The target is an HPt domain-containing protein from Flavobacteriales.

Target sequence: MDKHYDLTYLHQVFHGQEAKVRRIVALFVARAEVLDRQMMSCIRQSRLFDLHPVATTLSAGVRMLGLTSLESLVQDIERCSKERVDMHRLPALVSQLHGSLNAVCQSMSQDLARS

Starting nanobody, numbered sequentially rather than by an antibody scheme: QVQLVESGGGLVQPGGSLRLSCAASGSTDGISIVGWYRQAPGKQRELVAHIIGNVGTEYADSVKGRFTISRDNAKNTVYLQMNSLKPEDTAVYYCNEERVTLDVATFNIRRIYNSWGQGTQVTVSS

Backbone model:
Amino acid sequence: MDKHYDLTYLHQVFHGQEAKVRRIVALFVARAEVLDRQMMSCIRQSRLFDLHPVATTLSAGVRMLGLTSLESLVQDIERCSKERVDMHRLPALVSQLHGSLNAVCQSMSQDLARS
Amino acid sequence: QVQLVESGGGLVQPGGSLRLSCAASGSTDGISIVGWYRQAPGKQRELVAHIIGNVGTEYADSVKGRFTISRDNAKNTVYLQMNSLKPEDTAVYYCNEERVTLDVATFNIRRIYNSWGQGTQVTVSS
Repeated sequence: MDKHYDLTYLHQVFHGQEAKVRRIVALFVARAEVLDRQMMSCIRQSRLFDLHPVATTLSAGVRMLGLTSLESLVQDIERCSKERVDMHRLPALVSQLHGSLNAVCQSMSQDLARS
Repeated sequence: QVQLVESGGGLVQPGGSLRLSCAASGSTDGISIVGWYRQAPGKQRELVAHIIGNVGTEYADSVKGRFTISRDNAKNTVYLQMNSLKPEDTAVYYCNEERVTLDVATFNIRRIYNSWGQGTQVTVSS
């Protein structure tokens, strides 16, 4: 079973304090749901330029949590919306990200419940 | 200003059950963290359980397996289901809501607000 995320960086930042790492993971799951809804709303309302700041925010979390399955998707959304190129791809990219992000967050939530 | 209304306390015999409710009115900004705390006479207030968003539940060791925290988003209410109650669970139970944002670039947490309920008495006695 492939690992969807990597907590090594968080453990380093919080000096191995497991309770703090768990708290941050739970907060990230909650935050990601908000960001996902924001991106889907942007697509529904054709506010494609508003995707850039949301994607930038998510990109930081993707890198820090080792969410490698999301990395190229978020980078493409970020680039297309920032540079205003290939914007016709954005609805499909956001839809694909929605599915992949949900899967990652479910994995994180399951792991939080097991400890 | 945010108002927290606690209910569900009372007198129950050992082995019994109670469900506490914490209903909030207020902003939907940020991530909601709700905790139940309790304070017995002459003791410090201690965390019993908390829930972050709809996940991230944590329990004090003394209540694991007996208490369950859950959230009903439609009612903006958090519940503490207390089963197999013991005399040592006797205390005033307080609800706390903290609303925060997470900066995903730094993982810094910024508090939007922090509010406490007035408490509800739970008494476990034969």

Nothing here is measured: every structure and every effect on binding is a computed prediction.

## V55E in CDR2

The nanobody's V55 rests against the target's V29. Claim: V55E makes a better binder. Agree or disagree?

Disagree; it is predicted to bind far worse, with no reliable docking position. A charge probably fits poorly against this nonpolar spot, so the starting sequence remains the parent.

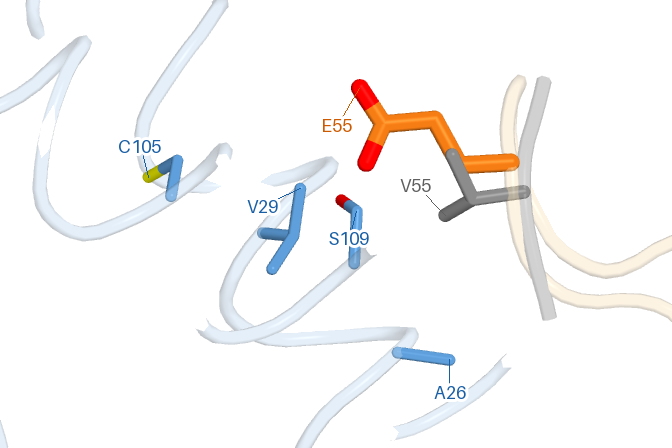
V55E overlaid on the parent's pose near target A26 and V29, with the old side chain gray, the new one orange and target residues blue. The close-ups each come from a single predicted structure, whose polar contacts are dashed; only those that persist from model to model count as bonds in the text.

## A105L in CDR3

The binder's A105 just grazes the target's A60 and M64. Does A105L gain or lose affinity?

It loses predicted affinity and is dropped. Leucine reaches A60, but binder F107 and I109 lose touch with target L65 and I24, respectively. The longer side chain may nudge the loop out of place.

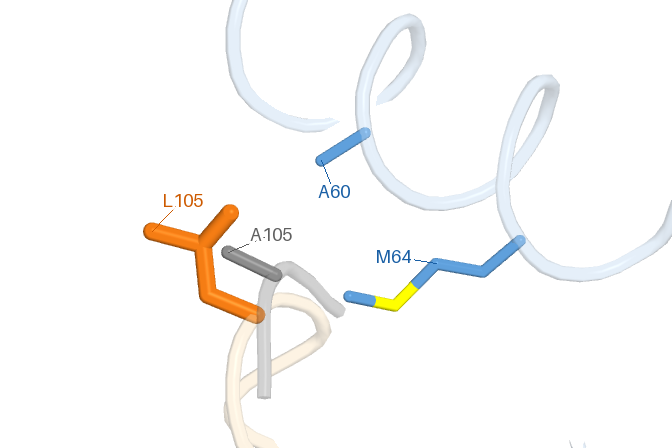
A105L beside target A60 and M64.

## F107W in CDR3

The binder's F107 nestles among the target's L10, I24, M64 and L65. What's the verdict on F107W?

Very unfavourable: predicted binding collapses, and the parent stays. The model cannot place this mutant with confidence, perhaps because tryptophan is too bulky for that hydrophobic pocket.

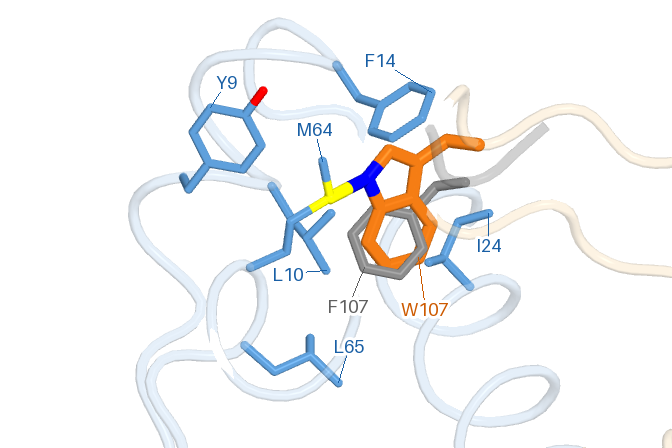
F107W among target L10, I24, M64 and L65.

## I31M in CDR1

The binder's I31 lies against the target's L27, A30 and R31. Is I31M a better binder than the parent sequence?

No, it is predicted to be much worse and is discarded. No dependable pose emerges. Methionine is also hydrophobic, so isoleucine's compact, branched shape may be what matters.

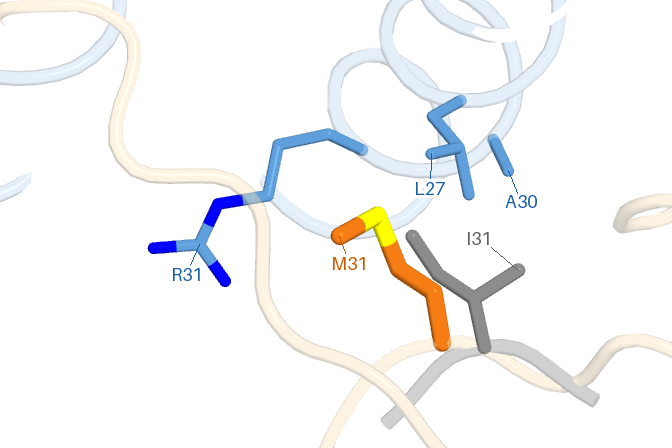
I31M near target L27, A30 and R31.

## G53Y in CDR2

The binder's G53 makes no consistent contact with the target. Does G53Y raise or lower affinity?

It raises predicted affinity and joins the parent sequence. Tyrosine covers target A30 and hydrogen-bonds to E33. Binder V55, V100 and I109 gain contacts along the same helix, while I31 and I109 give up target R31 and I24. The benefit may come from this resettling as much as from the ring itself.

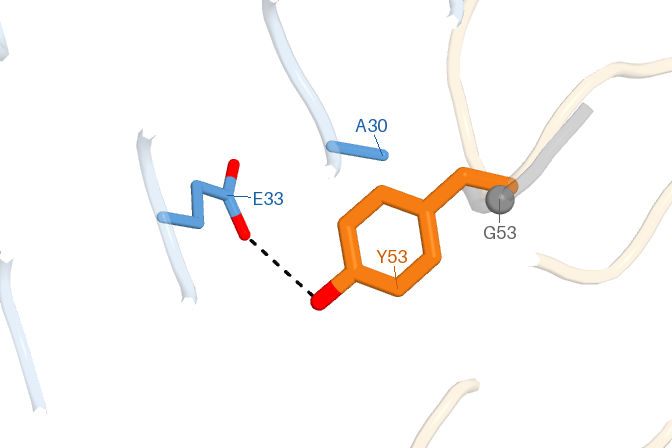
G53Y with target A30 and E33.

## A105L with tyrosine at 53

In the new parent, A105 still only brushes the target's A60 and M64. How does A105L fare here?

Unfavourably: modelled binding weakens, and alanine stays. Leucine again meets A60, but no other contacts are lost this time, so the contacts alone don't explain the penalty.

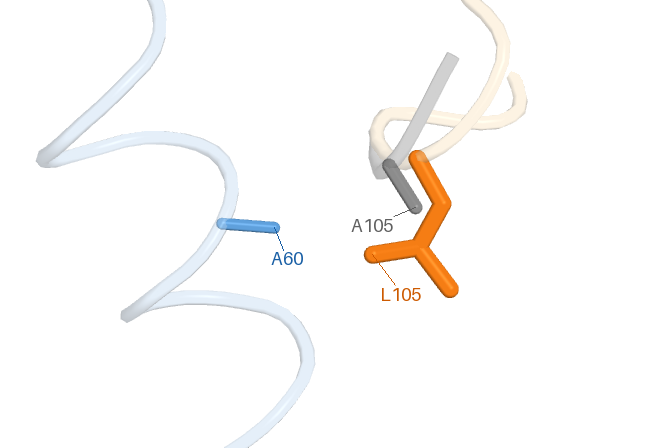
A105L next to target A60.

## G56L in CDR2

The binder's G56 skims the target's A26 and L112. Claim: G56L improves on the parent. Agree or disagree?

Agree; it is predicted to bind better and is carried forward. Leucine settles against target R22, A26 and L112, probably filling a largely nonpolar gap that glycine leaves open.

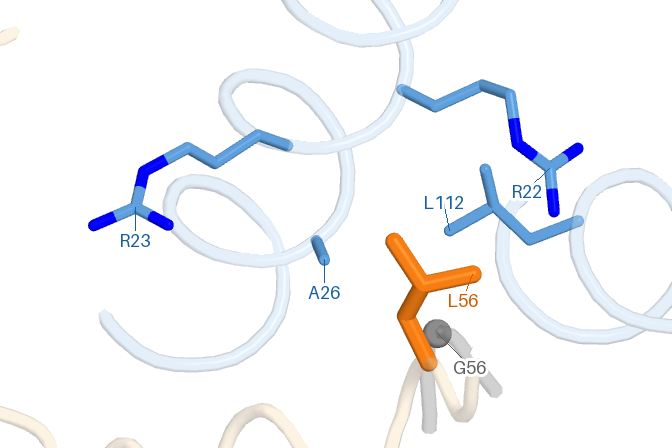
G56L near target R22, A26 and L112.

## I109F in CDR3

The binder's I109 leans on the target's R23 and L27. Is affinity gained or lost with I109F?

Predicted affinity falls steeply, so isoleucine stays. Phenylalanine touches the same residues, leaving no clear explanation in the contacts, though a rigid ring may fit the space poorly.

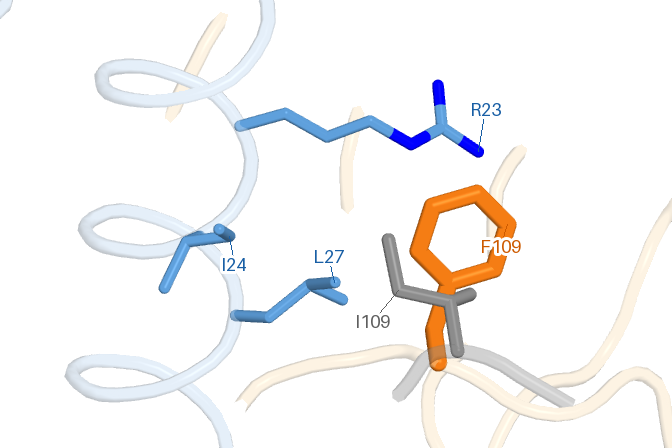
I109F beside target R23, I24 and L27.

## I33W in CDR1

The binder's I33 now has only a glancing contact with the target's L27. What's the verdict on I33W?

Neutral: predicted binding is about the same, and the parent is kept. Tryptophan meets target R23, as do binder L56 and E58, the latter through a salt bridge. Binder V104 also reaches target A60. Extra contacts need not add up to a better design.

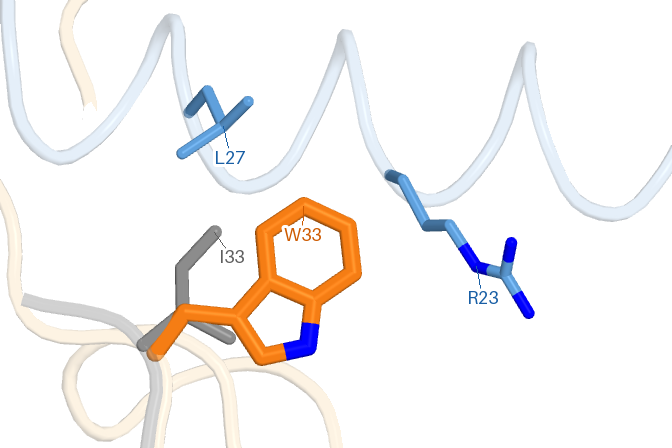
I33W near target R23 and L27.

## Y53R in CDR2

The binder's Y53 covers the target's A30 and hydrogen-bonds to E33. Would you agree that Y53R makes a better binder?

The prediction puts it about equal, so tyrosine stays. Arginine keeps the A30 contact but loses the hydrogen bond and brings its positive charge near the target's R37. Tolerating both changes suggests an undemanding position.

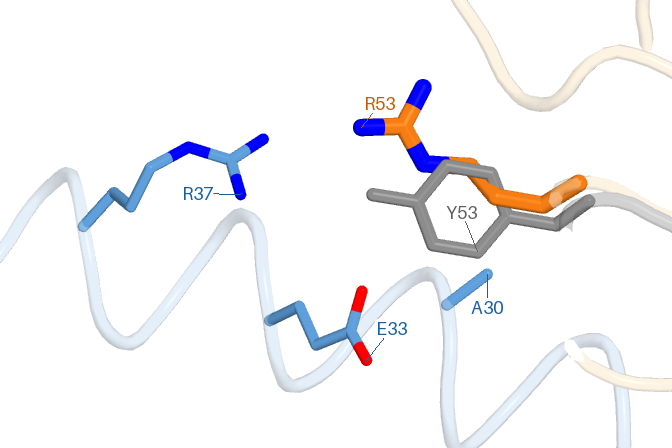
Y53R with target A30, E33 and R37.

## V104A in CDR3

The binder's V104 sits against the target's T57. Does V104A gain or lose affinity?

It loses affinity in the model and is set aside. Alanine touches target A60 and M64 instead. Among other shifts, binder L102 trades target L27 and F28 for I24, and F107 trades I24 for V13. The smaller side chain seems to let the loop slide into a poorer fit.

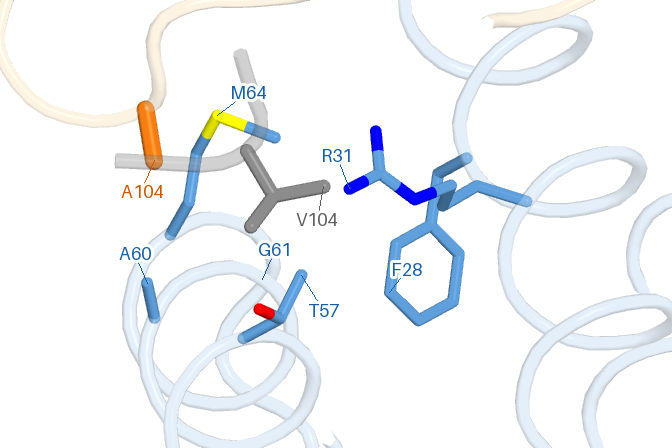
V104A near target T57, A60 and M64.

## A105V in CDR3

The binder's A105 lies at the fringe of the target's A60 and M64. What should we make of A105V?

It is neutral for predicted binding, so alanine remains. Valine's contacts are just as faint, although binder F107 picks up target Y9. This position appears to have room for valine, but less for leucine.

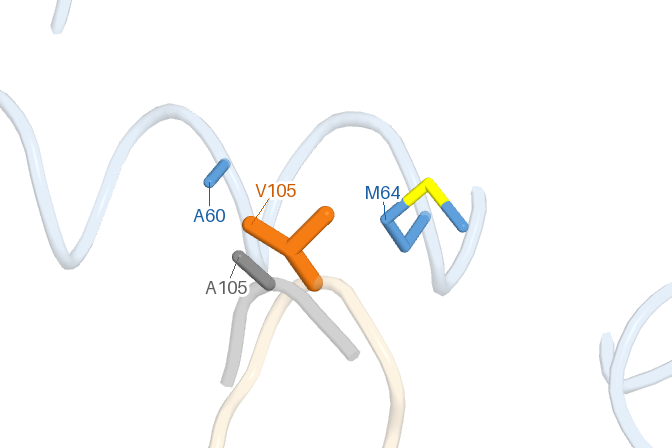
A105V beside target A60 and M64.

## Y53G in CDR2

Y53G reverts the binder's tyrosine, which contacts target A30 and E33, in a parent that now carries L56. Claim: this mutant binds better. Agree or disagree?

Disagree; predicted binding is about equal, and Y53 is retained. Glycine makes no lasting contact, yet little is lost. Perhaps L56 now steadies CDR2 enough to make the tyrosine dispensable: a substitution's value can depend on its neighbours.

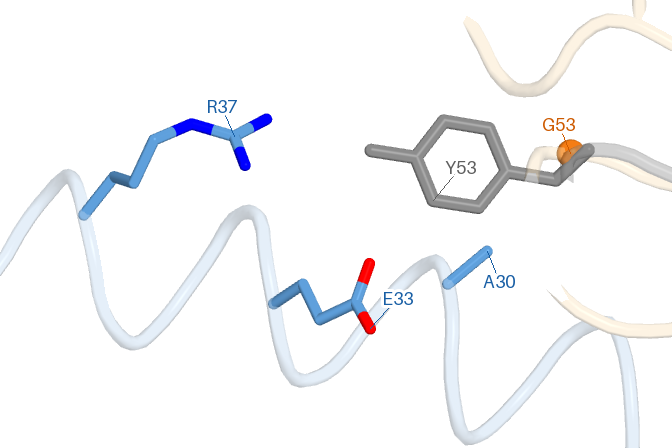
Y53G near target A30, E33 and R37.

## I31Y in CDR1

In this parent, the binder's I31 touches the target's L27 and A30. Does affinity rise or fall with I31Y?

It is predicted to fall, and isoleucine stays. Tyrosine contacts target A30 and R31 but leaves L27. A few contacts form elsewhere, while binder L56 loses target R22. As with methionine, the likely problem is a shape that fits less well than isoleucine's.

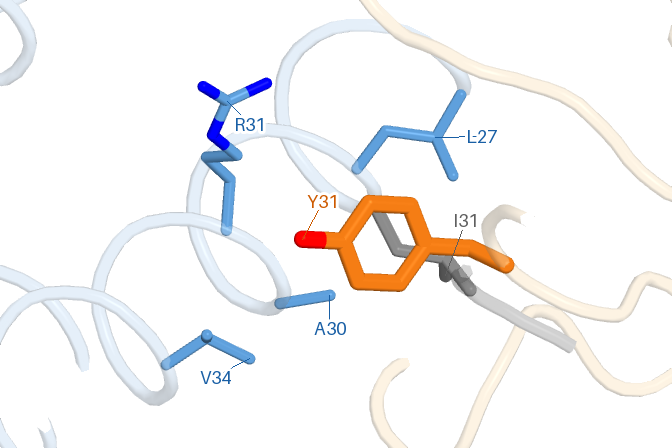
I31Y with target L27, A30 and R31.

## E98F in CDR3

The binder's E98 forms a salt bridge with the target's R23 in the starting design, but has no persistent partner in the current parent. What's the verdict on E98F?

Strongly unfavourable: predicted binding is far weaker, with no trustworthy pose, and the mutant is dropped. The parent's contacts don't explain this. Glutamate may offset nearby positive charge, or the ring may disturb the base of CDR3.

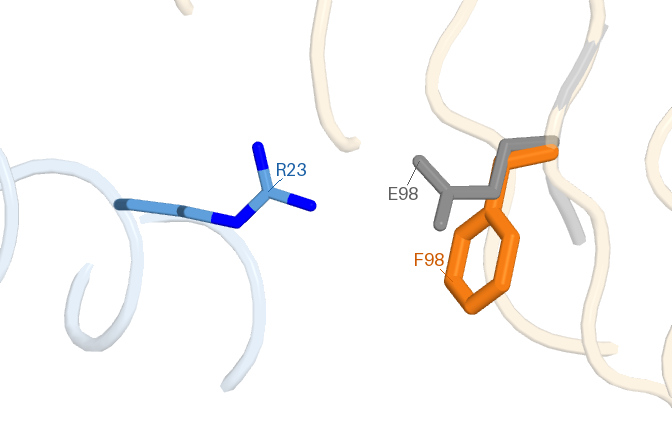
E98F overlaid on the parent's pose near target R23.

## L102V in CDR3

The binder's L102 presses against the target's L27 and F28, with a backbone hydrogen bond to R31. Is L102V the better binder?

No, it is expected to bind far worse, so leucine stays. Valine keeps L27 but loses F28 and the hydrogen bond, and new contacts from binder V104 and F107 don't compensate. It is probably too short to anchor the loop.

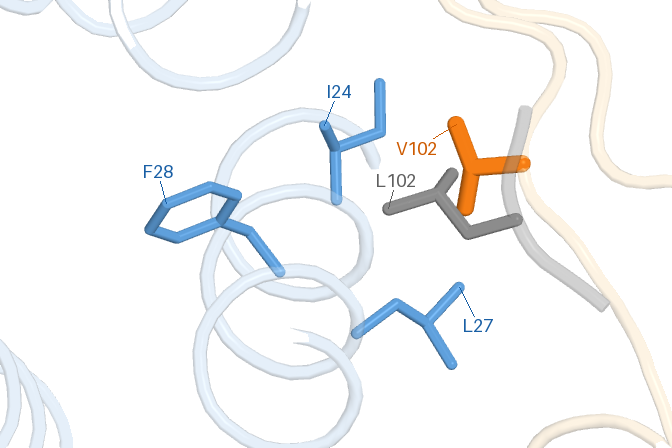
L102V near target I24, L27 and F28.

## V104M in CDR3

The binder's V104 rests on the target's T57. Does V104M gain or lose affinity?

It gains predicted affinity and becomes the parent sequence. Methionine reaches target F28, R31, T57 and G61, and its backbone hydrogen-bonds to that of G61. Binder F107 also meets G61. The long, flexible side chain probably fills space between the helices that valine and alanine cannot.

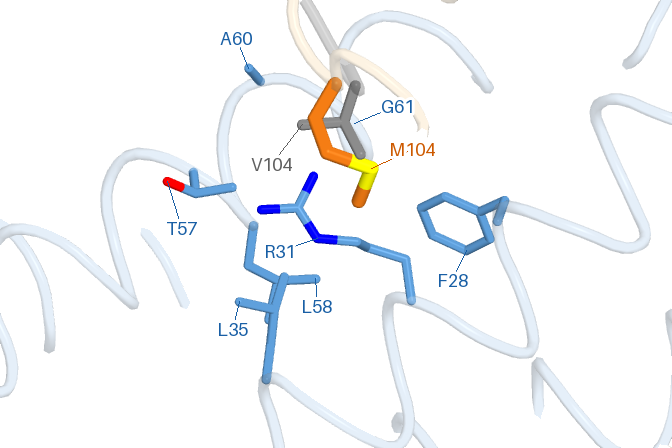
V104M among target F28, R31, T57 and G61.

## T101D in CDR3

The binder's T101 makes only light contact with the target's R31. What's the verdict on T101D?

Neutral: predicted binding hardly changes, and threonine is kept. Aspartate forms no stable pairing with R31, and the salt bridge from binder E98 to target R23, present in this parent, disappears. A nearby opposite charge does not guarantee a useful interaction.

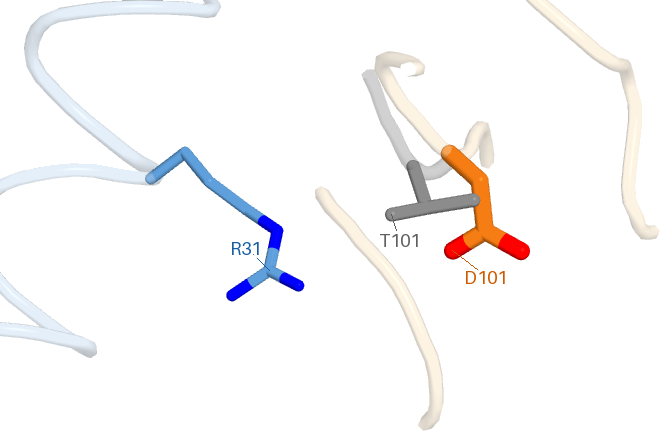
T101D near target R31.

## What this target wants

The best design is G53Y/G56L/V104M, which has a confidently modelled interface and is predicted to bind far better than the starting nanobody.

Final sequence: QVQLVESGGGLVQPGGSLRLSCAASGSTDGISIVGWYRQAPGKQRELVAHIIYNVLTEYADSVKGRFTISRDNAKNTVYLQMNSLKPEDTAVYYCNEERVTLDMATFNIRRIYNSWGQGTQVTVSS

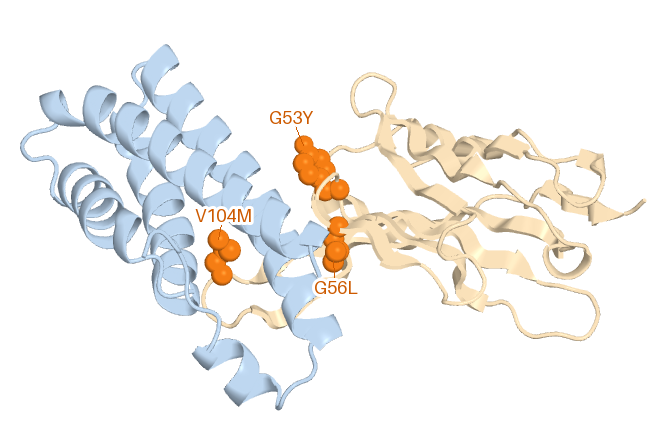
The final complex, with the target pale blue, the binder pale orange and the substituted side chains as orange spheres.

The predictions favour closely fitted hydrophobic side chains along the target's helices, particularly around L27 and F28. In CDR3, that means leucine at 102, methionine at 104, isoleucine at 109, and phenylalanine at 107 for the pocket lined by target L10, I24, M64 and L65. In the other loops, they favour isoleucine at 31, valine at 55 and leucine at 56, which reaches target L112.

Binder E58 and E98 pair with target R22 and R23 in the final model. Glutamate at 98 looks worth keeping even though its salt bridge comes and goes, while 58 is untested. Position 33, position 101 and, with L56 present, position 53 tolerate the substitutions tried.

The predictions argue against larger rings at 107 and 109, methionine or tyrosine at 31, shorter side chains at 102 and 104, a negative charge at 55, phenylalanine at 98 and leucine at 105. Added bulk appears to pay where there is a gap to fill, as at 56 and 104, and to cost where the fit is already close.